The target is a YfcL family protein from Colwelliaceae.

Target sequence: MLLENVNTLEQLSQYFDSIVELENDDLLFASSYLRGFIEVAAVDFGDDEQPLSERLAQKVSEQLQIARSELNPNDQQIVSHFWQTLQPAFA

Starting minibinder sequence: NPPTLPQVQTALRMAARRLATLLRDHAQAKRGDPELAAKLQREIEETERAIAMYFAMIKELKRRQ

This is the structural model for those sequences.
Amino acid sequence: MLLENVNTLEQLSQYFDSIVELENDDLLFASSYLRGFIEVAAVDFGDDEQPLSERLAQKVSEQLQIARSELNPNDQQIVSHFWQTLQPAFA
Amino acid sequence: NPPTLPQVQTALRMAARRLATLLRDHAQAKRGDPELAAKLQREIEETERAIAMYFAMIKELKRRQ
């Protein structure tokens, strides 16, 4: 599944499921960690078919910044890099 | 006392963090430690069930607001 085809929360969930199949250690960690933030934040923005939005991305970024001390520096970089690659889908 | 929405949201995030660690460790264990991989697979399934439960609770708590 290509990120360029991801427009809704449900499609993003399918995209994350495809990452699990790749068995890449860093992607597995980053995607599951971010999925928790996205799913919590998204409850206020609609259902699973909601379009991904800049407002949702901003909320996720704010919550990630608040929680950054949960992760060691290496894991912070892994998560931050992956989050940066996802954000075009939230436009 | 029943859990509050913030408490359940925190629990979901912590379970998602745990799942992230488990998935990474499981991928590594599959390469050479099948007994550890089997143990981690069970922990993954338990954590996935917890996440599903917390998400259902969040939806219900939001509905009651």

All structures here are predicted, and every binding outcome is computed from the modelled interface rather than measured.

## Design 1

What does R17P+L23Y do to the starting binder?

Predicted affinity decreases sharply. In the binder's first helix, Arg17 lies against target Tyr33 and Glu70 and hydrogen-bonds to the latter's backbone, while Leu23 meets target Leu28. The variant cannot be placed reliably. Proline may disrupt the helix, though neither substitution is tested alone. The starting sequence remains the working design.

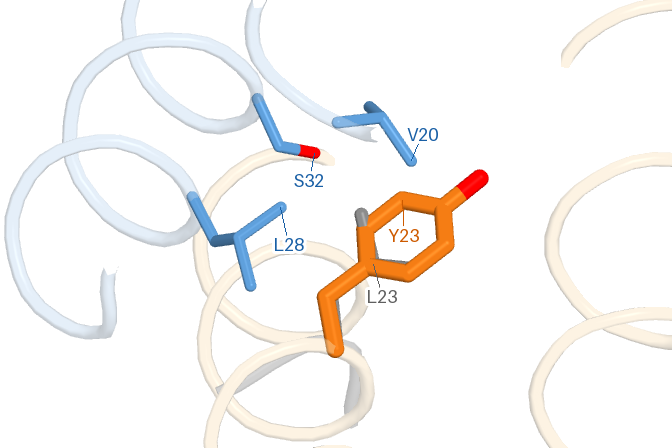
L23Y is overlaid on the earlier pose near target Val20, Leu28 and Ser32, with the old side chain gray, the new one orange and target residues blue. Only one of the repeated predictions is pictured each time, with dashes for its possible hydrogen bonds; only those that persist from model to model count as bonds in the text.

## Design 2

How does R24N+F55R, with one substitution in each helix, fare?

It is computed to be strongly unfavorable, and its binding position is uncertain. Binder Arg24 rests on target Asp25 and Phe29 and forms a salt bridge with target Asp75, which a short, neutral asparagine cannot replace. Binder Phe55 only grazes the target, so position 24 is the likelier cause.

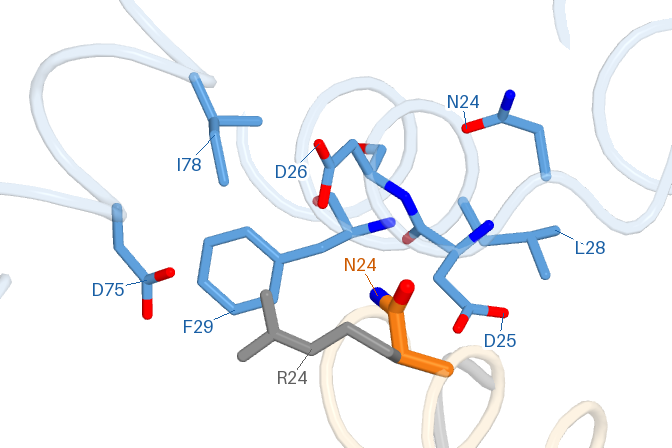
R24N is overlaid on the earlier pose beside target Asp25, Phe29 and Asp75.

## Design 3

What happens when R17F puts an aromatic ring in the first helix?

Predicted affinity increases greatly, and this becomes the working design. Binder Phe17 gives up arginine's hydrogen bond to the target Glu70 backbone, but still touches target Tyr33 and Glu70 and adds Phe29 and Leu71. This largely aromatic and nonpolar patch seems to suit a hydrophobic ring better than a charged group.

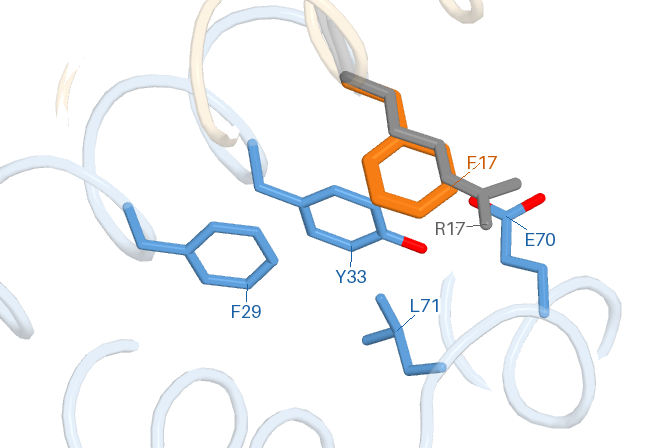
R17F is shown among target Phe29, Tyr33, Glu70 and Leu71.

## Design 4

With Phe17 in the binder, what is the effect of P3M+A20S?

The pair is predicted to be deleterious and is dropped. Binder position 3, in a loop, makes no lasting target contact as either residue. Binder Ser20, like alanine, nestles against target Phe29, Ser32 and Tyr33 and hydrogen-bonds through its backbone to that serine. These unchanged contacts do not explain the loss.

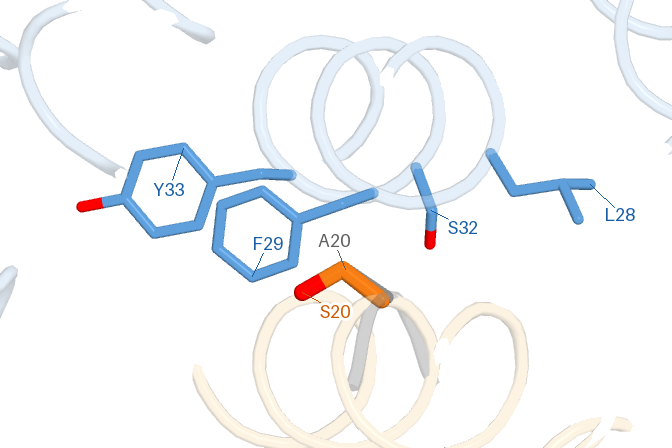
A20S is shown with target Phe29, Ser32 and Tyr33.

## Design 5

Does L23F+F55L alter predicted binding?

Hardly: it is computed to be neutral and is not kept. Binder Phe23 reaches target Val20 and Ser32 as well as Leu28, and binder Leu55 sits more firmly against target Glu39. Elsewhere, hydrogen bonds form to the target backbone while two to target Ser32 disappear, so gains and losses may cancel.

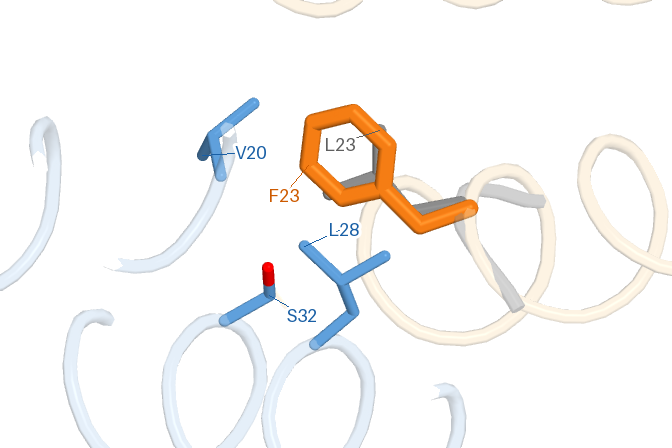
L23F appears beside target Val20, Leu28 and Ser32.

## Design 6

What comes of adding two aromatics to the first helix with L12Y+M14W?

Predicted affinity is essentially unchanged, and the working design stands. Binder Tyr12 trades leucine's contact with target Val40 for target Gly36 and Glu39. Binder position 14 only brushes target Glu70 as either residue, so the extra bulk appears to add little.

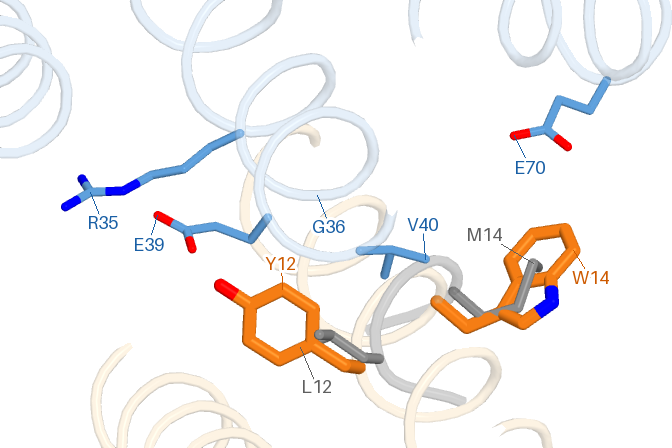
L12Y+M14W is shown with target Gly36, Glu39, Val40 and Glu70.

## Design 7

How does the binder respond to F17Y+A20F?

The change is predicted to be severely deleterious, leaving no dependable model of the complex. Binder Ala20 sits close against target Phe29, Ser32 and Tyr33, where a phenyl ring probably lacks room. Binder Tyr17 also brings a hydroxyl to a largely nonpolar patch, but its share of the loss is unknown.

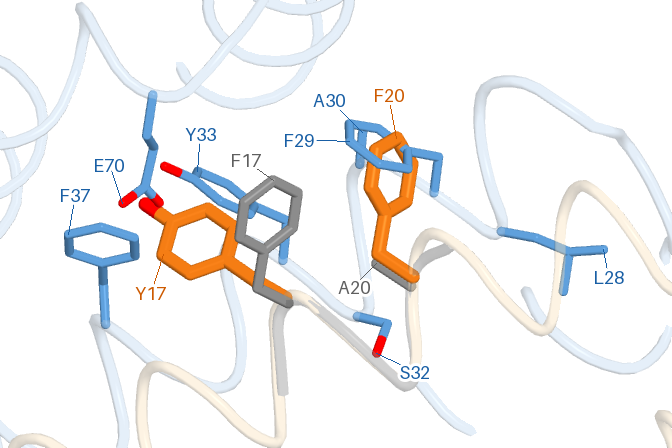
F17Y+A20F is overlaid on the earlier pose near target Phe29, Ser32, Tyr33 and Glu70.

## Design 8

What do two leucines a helical turn apart, A20L+R24L, do?

Predicted affinity falls steeply. The binder shifts, its Leu20 retaining only target Ser32, and its Leu24 meeting target Leu28 in place of Asp25, Phe29 and the Asp75 salt bridge. Binder Phe17 also loses target Glu70 and Leu71. Crowding at position 20 and lost charge at 24 could both contribute.

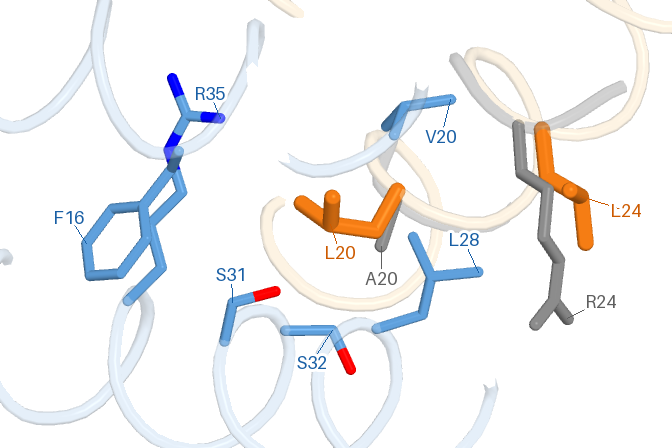
A20L+R24L is shown near target Leu28 and Ser32, with the old binder overlaid on the new pose.

## Design 9

Where does Q9L+A27Q, at opposite ends of the first helix, lead?

It is computed to be favorable, and both substitutions join R17F in the working design. Binder Leu9 keeps target Val40 and adds Val43, a good nonpolar match. Where binder Ala27 only skims target Asp25 and Leu28, Gln27 lies against both and against target Glu23, hydrogen-bonding to its backbone. These gains apparently outweigh losses elsewhere, including binder Lys62's salt bridge to target Asp44, but neither substitution can be credited alone.

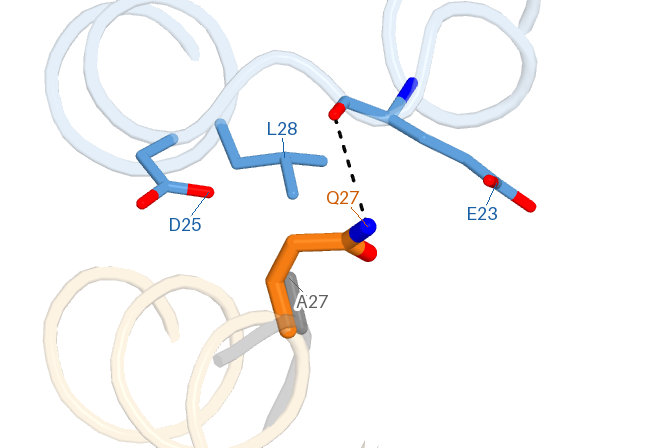
A27Q is shown with target Glu23, Asp25 and Leu28.

## Design 10

What follows when R13D+K30M changes the charge of the first helix?

The result is computed to be highly unfavorable, with no trustworthy placement of the binder. In the working design, Arg13 touches target Phe37 and pairs with target Glu70, while Lys30 pairs with target Glu23. Neither replacement can make these salt bridges, and the aspartate may repel target Glu70.

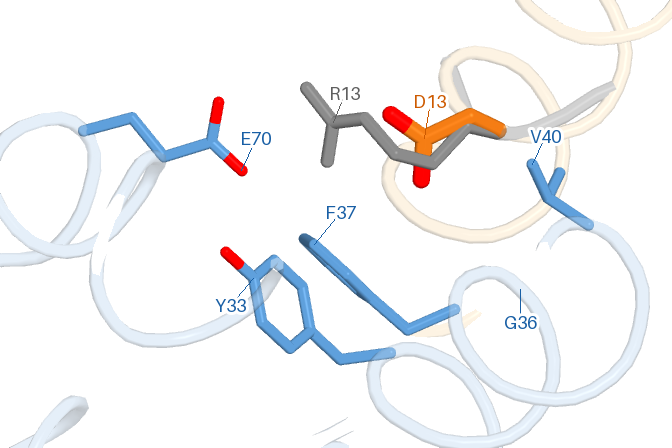
R13D is overlaid on the earlier pose beside target Phe37 and Glu70.

## Design 11

How does exchanging two arginines for nonpolar residues, R24F+R31M, turn out?

Predicted affinity decreases greatly, and the binder docks differently. Its Arg24 and Arg31 normally form salt bridges with target Asp75 and Asp25, respectively. Binder Phe24 merely grazes target Asn72, and binder Met31 finds no consistent partner. This acidic region seems to need positive charge opposite it.

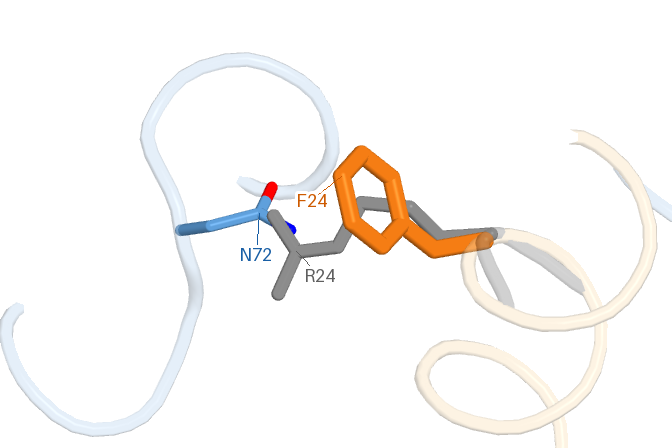
R24F is shown near target Asn72, with the old binder overlaid on the new pose.

## Design 12

What is the effect of A20W+Q27Y?

It is predicted to be strongly deleterious. The binder moves, its Trp20 leaving target Ser32 and Tyr33 for Asp25, Asp26, Asp75 and Ile78 while retaining Phe29. Binder Arg24 loses its packing against that area, and binder Tyr27 keeps none of glutamine's contacts. Tryptophan's new contacts may therefore reflect displacement from a site too small for it.

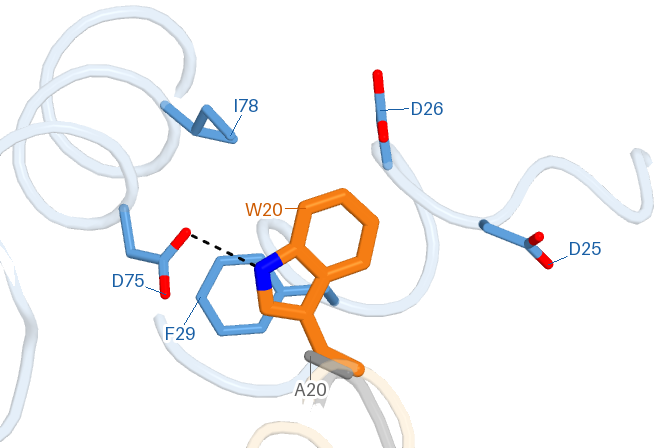
A20W is shown near target Asp25, Phe29, Asp75 and Ile78, with the old binder overlaid on the new pose.

## Design 13

What does A20L do by itself?

A large decrease in predicted affinity follows, and no reliable pose emerges. With binder position 20 isolated, the inference is firmer: alanine's methyl fits against target Phe29, Ser32 and Tyr33, whereas a bulky side chain, even a hydrophobic one, probably holds the helices apart.

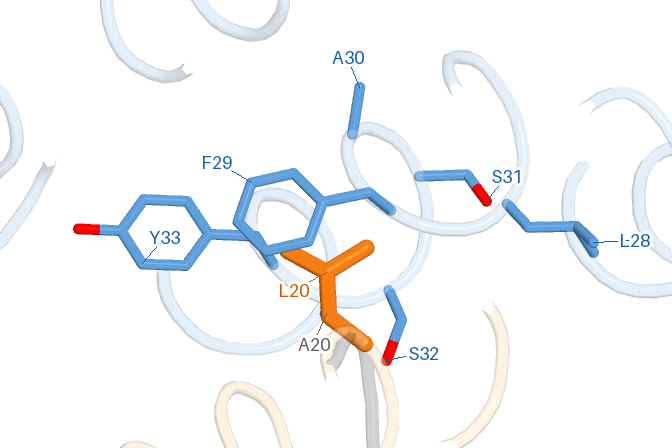
A20L is overlaid on the earlier pose among target Phe29, Ser32 and Tyr33.

## Design 14

How does F17M compare with the working design?

It is computed to be unfavorable. Binder Met17 holds on to target Tyr33 and Glu70 but loses Phe29 and Leu71, the very contacts phenylalanine adds. Hydrophobicity alone seems insufficient, and the broad, rigid ring probably spans the patch better than a flexible chain.

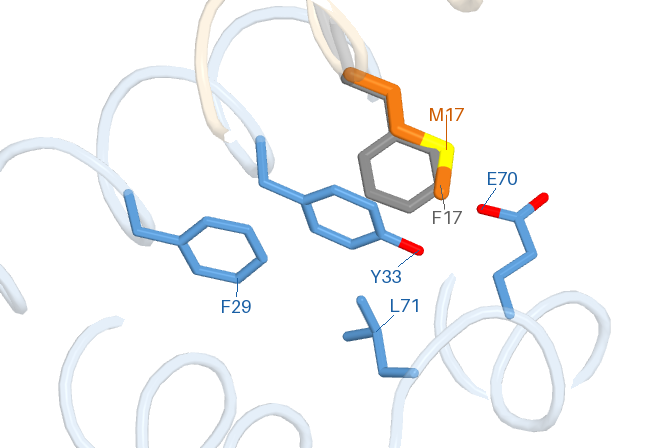
F17M appears with target Phe29, Tyr33, Glu70 and Leu71.

## Design 15

What about the short polar side chains of F17N+Q27D?

Predicted affinity decreases, and the binder adopts another pose. Its Asn17 touches target Tyr33 and hydrogen-bonds to target Glu70, but misses Phe29 and Leu71. Binder Asp27 has no stable contact, perhaps because it is shorter than glutamine and repelled by target Glu23 and Asp25.

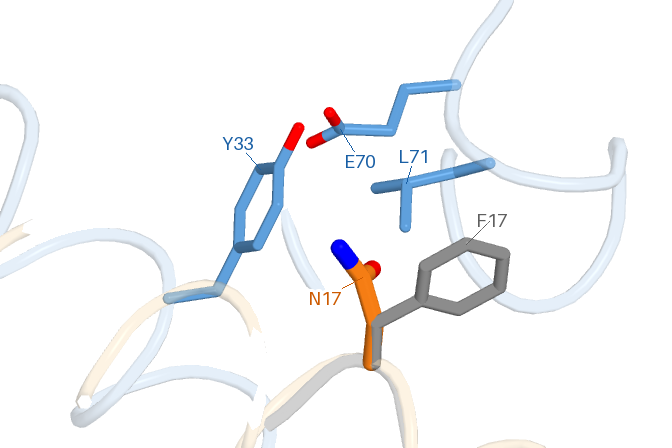
F17N is shown near target Tyr33, Glu70 and Leu71, with the old binder overlaid on the new pose.

## Design 16

Does Q28R, late in the first helix, make a difference?

It is predicted to be neutral and is not carried forward. Binder Gln28 scarcely reaches target Asp25, whereas Arg28 forms salt bridges with target Asp25 and Asp26. They bring no clear computed gain, possibly because binder Arg24 and Arg31 already serve this acidic region.

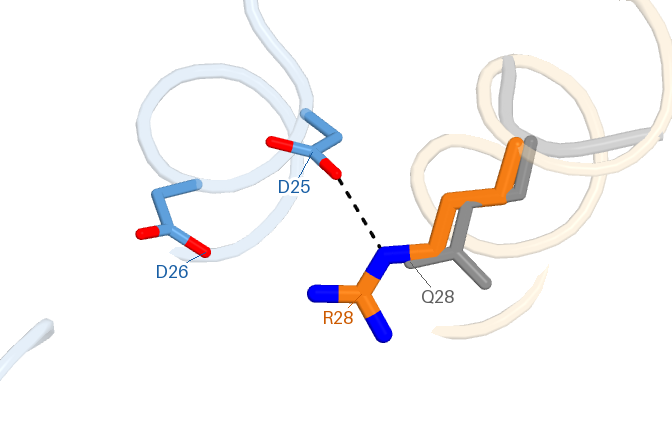
Q28R is shown beside target Asp25 and Asp26.

## Design 17

What happens with A20S alone?

Predicted affinity stays about level, and alanine is retained. Binder Ser20 preserves the contacts with target Phe29, Ser32 and Tyr33, and binder Thr21 gains one with target Phe29. Serine appears small enough to fit, so the loss in design 4 may stem from P3M or from that design's different background.

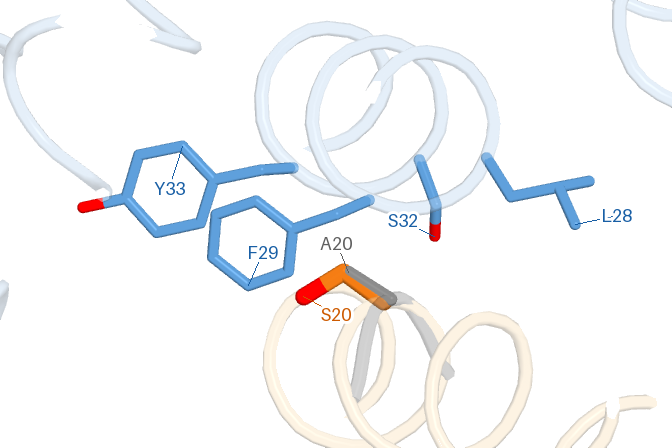
A20S appears among target Leu28, Phe29, Ser32 and Tyr33.

## Design 18

How does the combination A20L+F55L fare?

It is computed to be very unfavorable, and the binder cannot be positioned with confidence. Binder Phe55 lies against target Glu39 in the working design, but A20L alone gives a similar outcome, so crowding near target Ser32 is probably explanation enough.

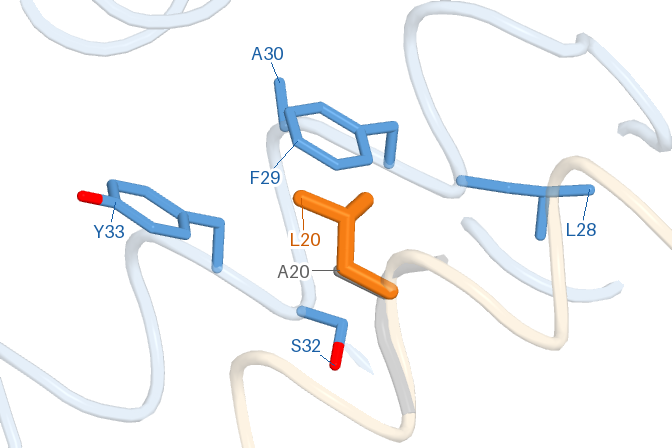
A20L is overlaid on the earlier pose beside target Phe29, Ser32 and Tyr33.

## Design 19

What does F55Y+K62I do in the second helix?

The pair is predicted to be neutral and is not adopted. Binder Tyr55 meets target Glu39 as phenylalanine does. Binder Ile62 still touches target Val43 but lacks lysine's hydrogen bonds to the backbone of target Val43 and Gly46, suggesting that those bonds contribute little.

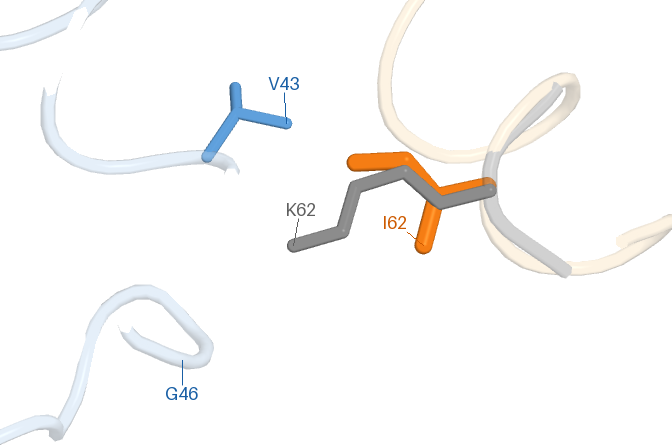
K62I is shown with target Val43 and Gly46.

## The final design and what the target favors

The best overall is design 9, which carries Q9L+R17F+A27Q and has a confidently modelled interface and far higher predicted affinity than the start.

Final sequence: NPPTLPQVLTALRMAAFRLATLLRDHQQAKRGDPELAAKLQREIEETERAIAMYFAMIKELKRRQ

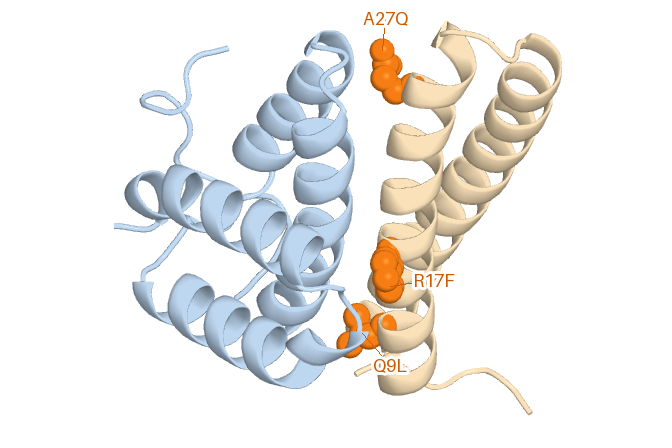
The whole final complex shows the target in pale blue and the binder in pale orange, with the Q9L+R17F+A27Q side chains as orange spheres.

The predictions favor an interface carried by the binder's first helix. At its center, they favor phenylalanine at position 17, spanning target Phe29, Tyr33, Glu70 and Leu71, and a small residue at 20, alanine or serine, against target Ser32. Toward the ends, binder Leu9 and Gln27 are predicted to be beneficial as a pair, one on target Val40 and Val43 and the other reaching target Glu23, Asp25 and Leu28.

The predictions also favor keeping binder Arg13, Arg24, Lys30 and Arg31 opposite target Glu70, Asp75, Glu23 and Asp25, respectively, although each is changed only in a double substitution. They disfavor stripping those charges, adding bulk at binder position 20, or giving up the ring at 17. The substitutions in the neutral designs at binder positions 12, 14, 23, 28, 55 and 62 appear tolerated, and they show that an extra contact need not raise predicted affinity.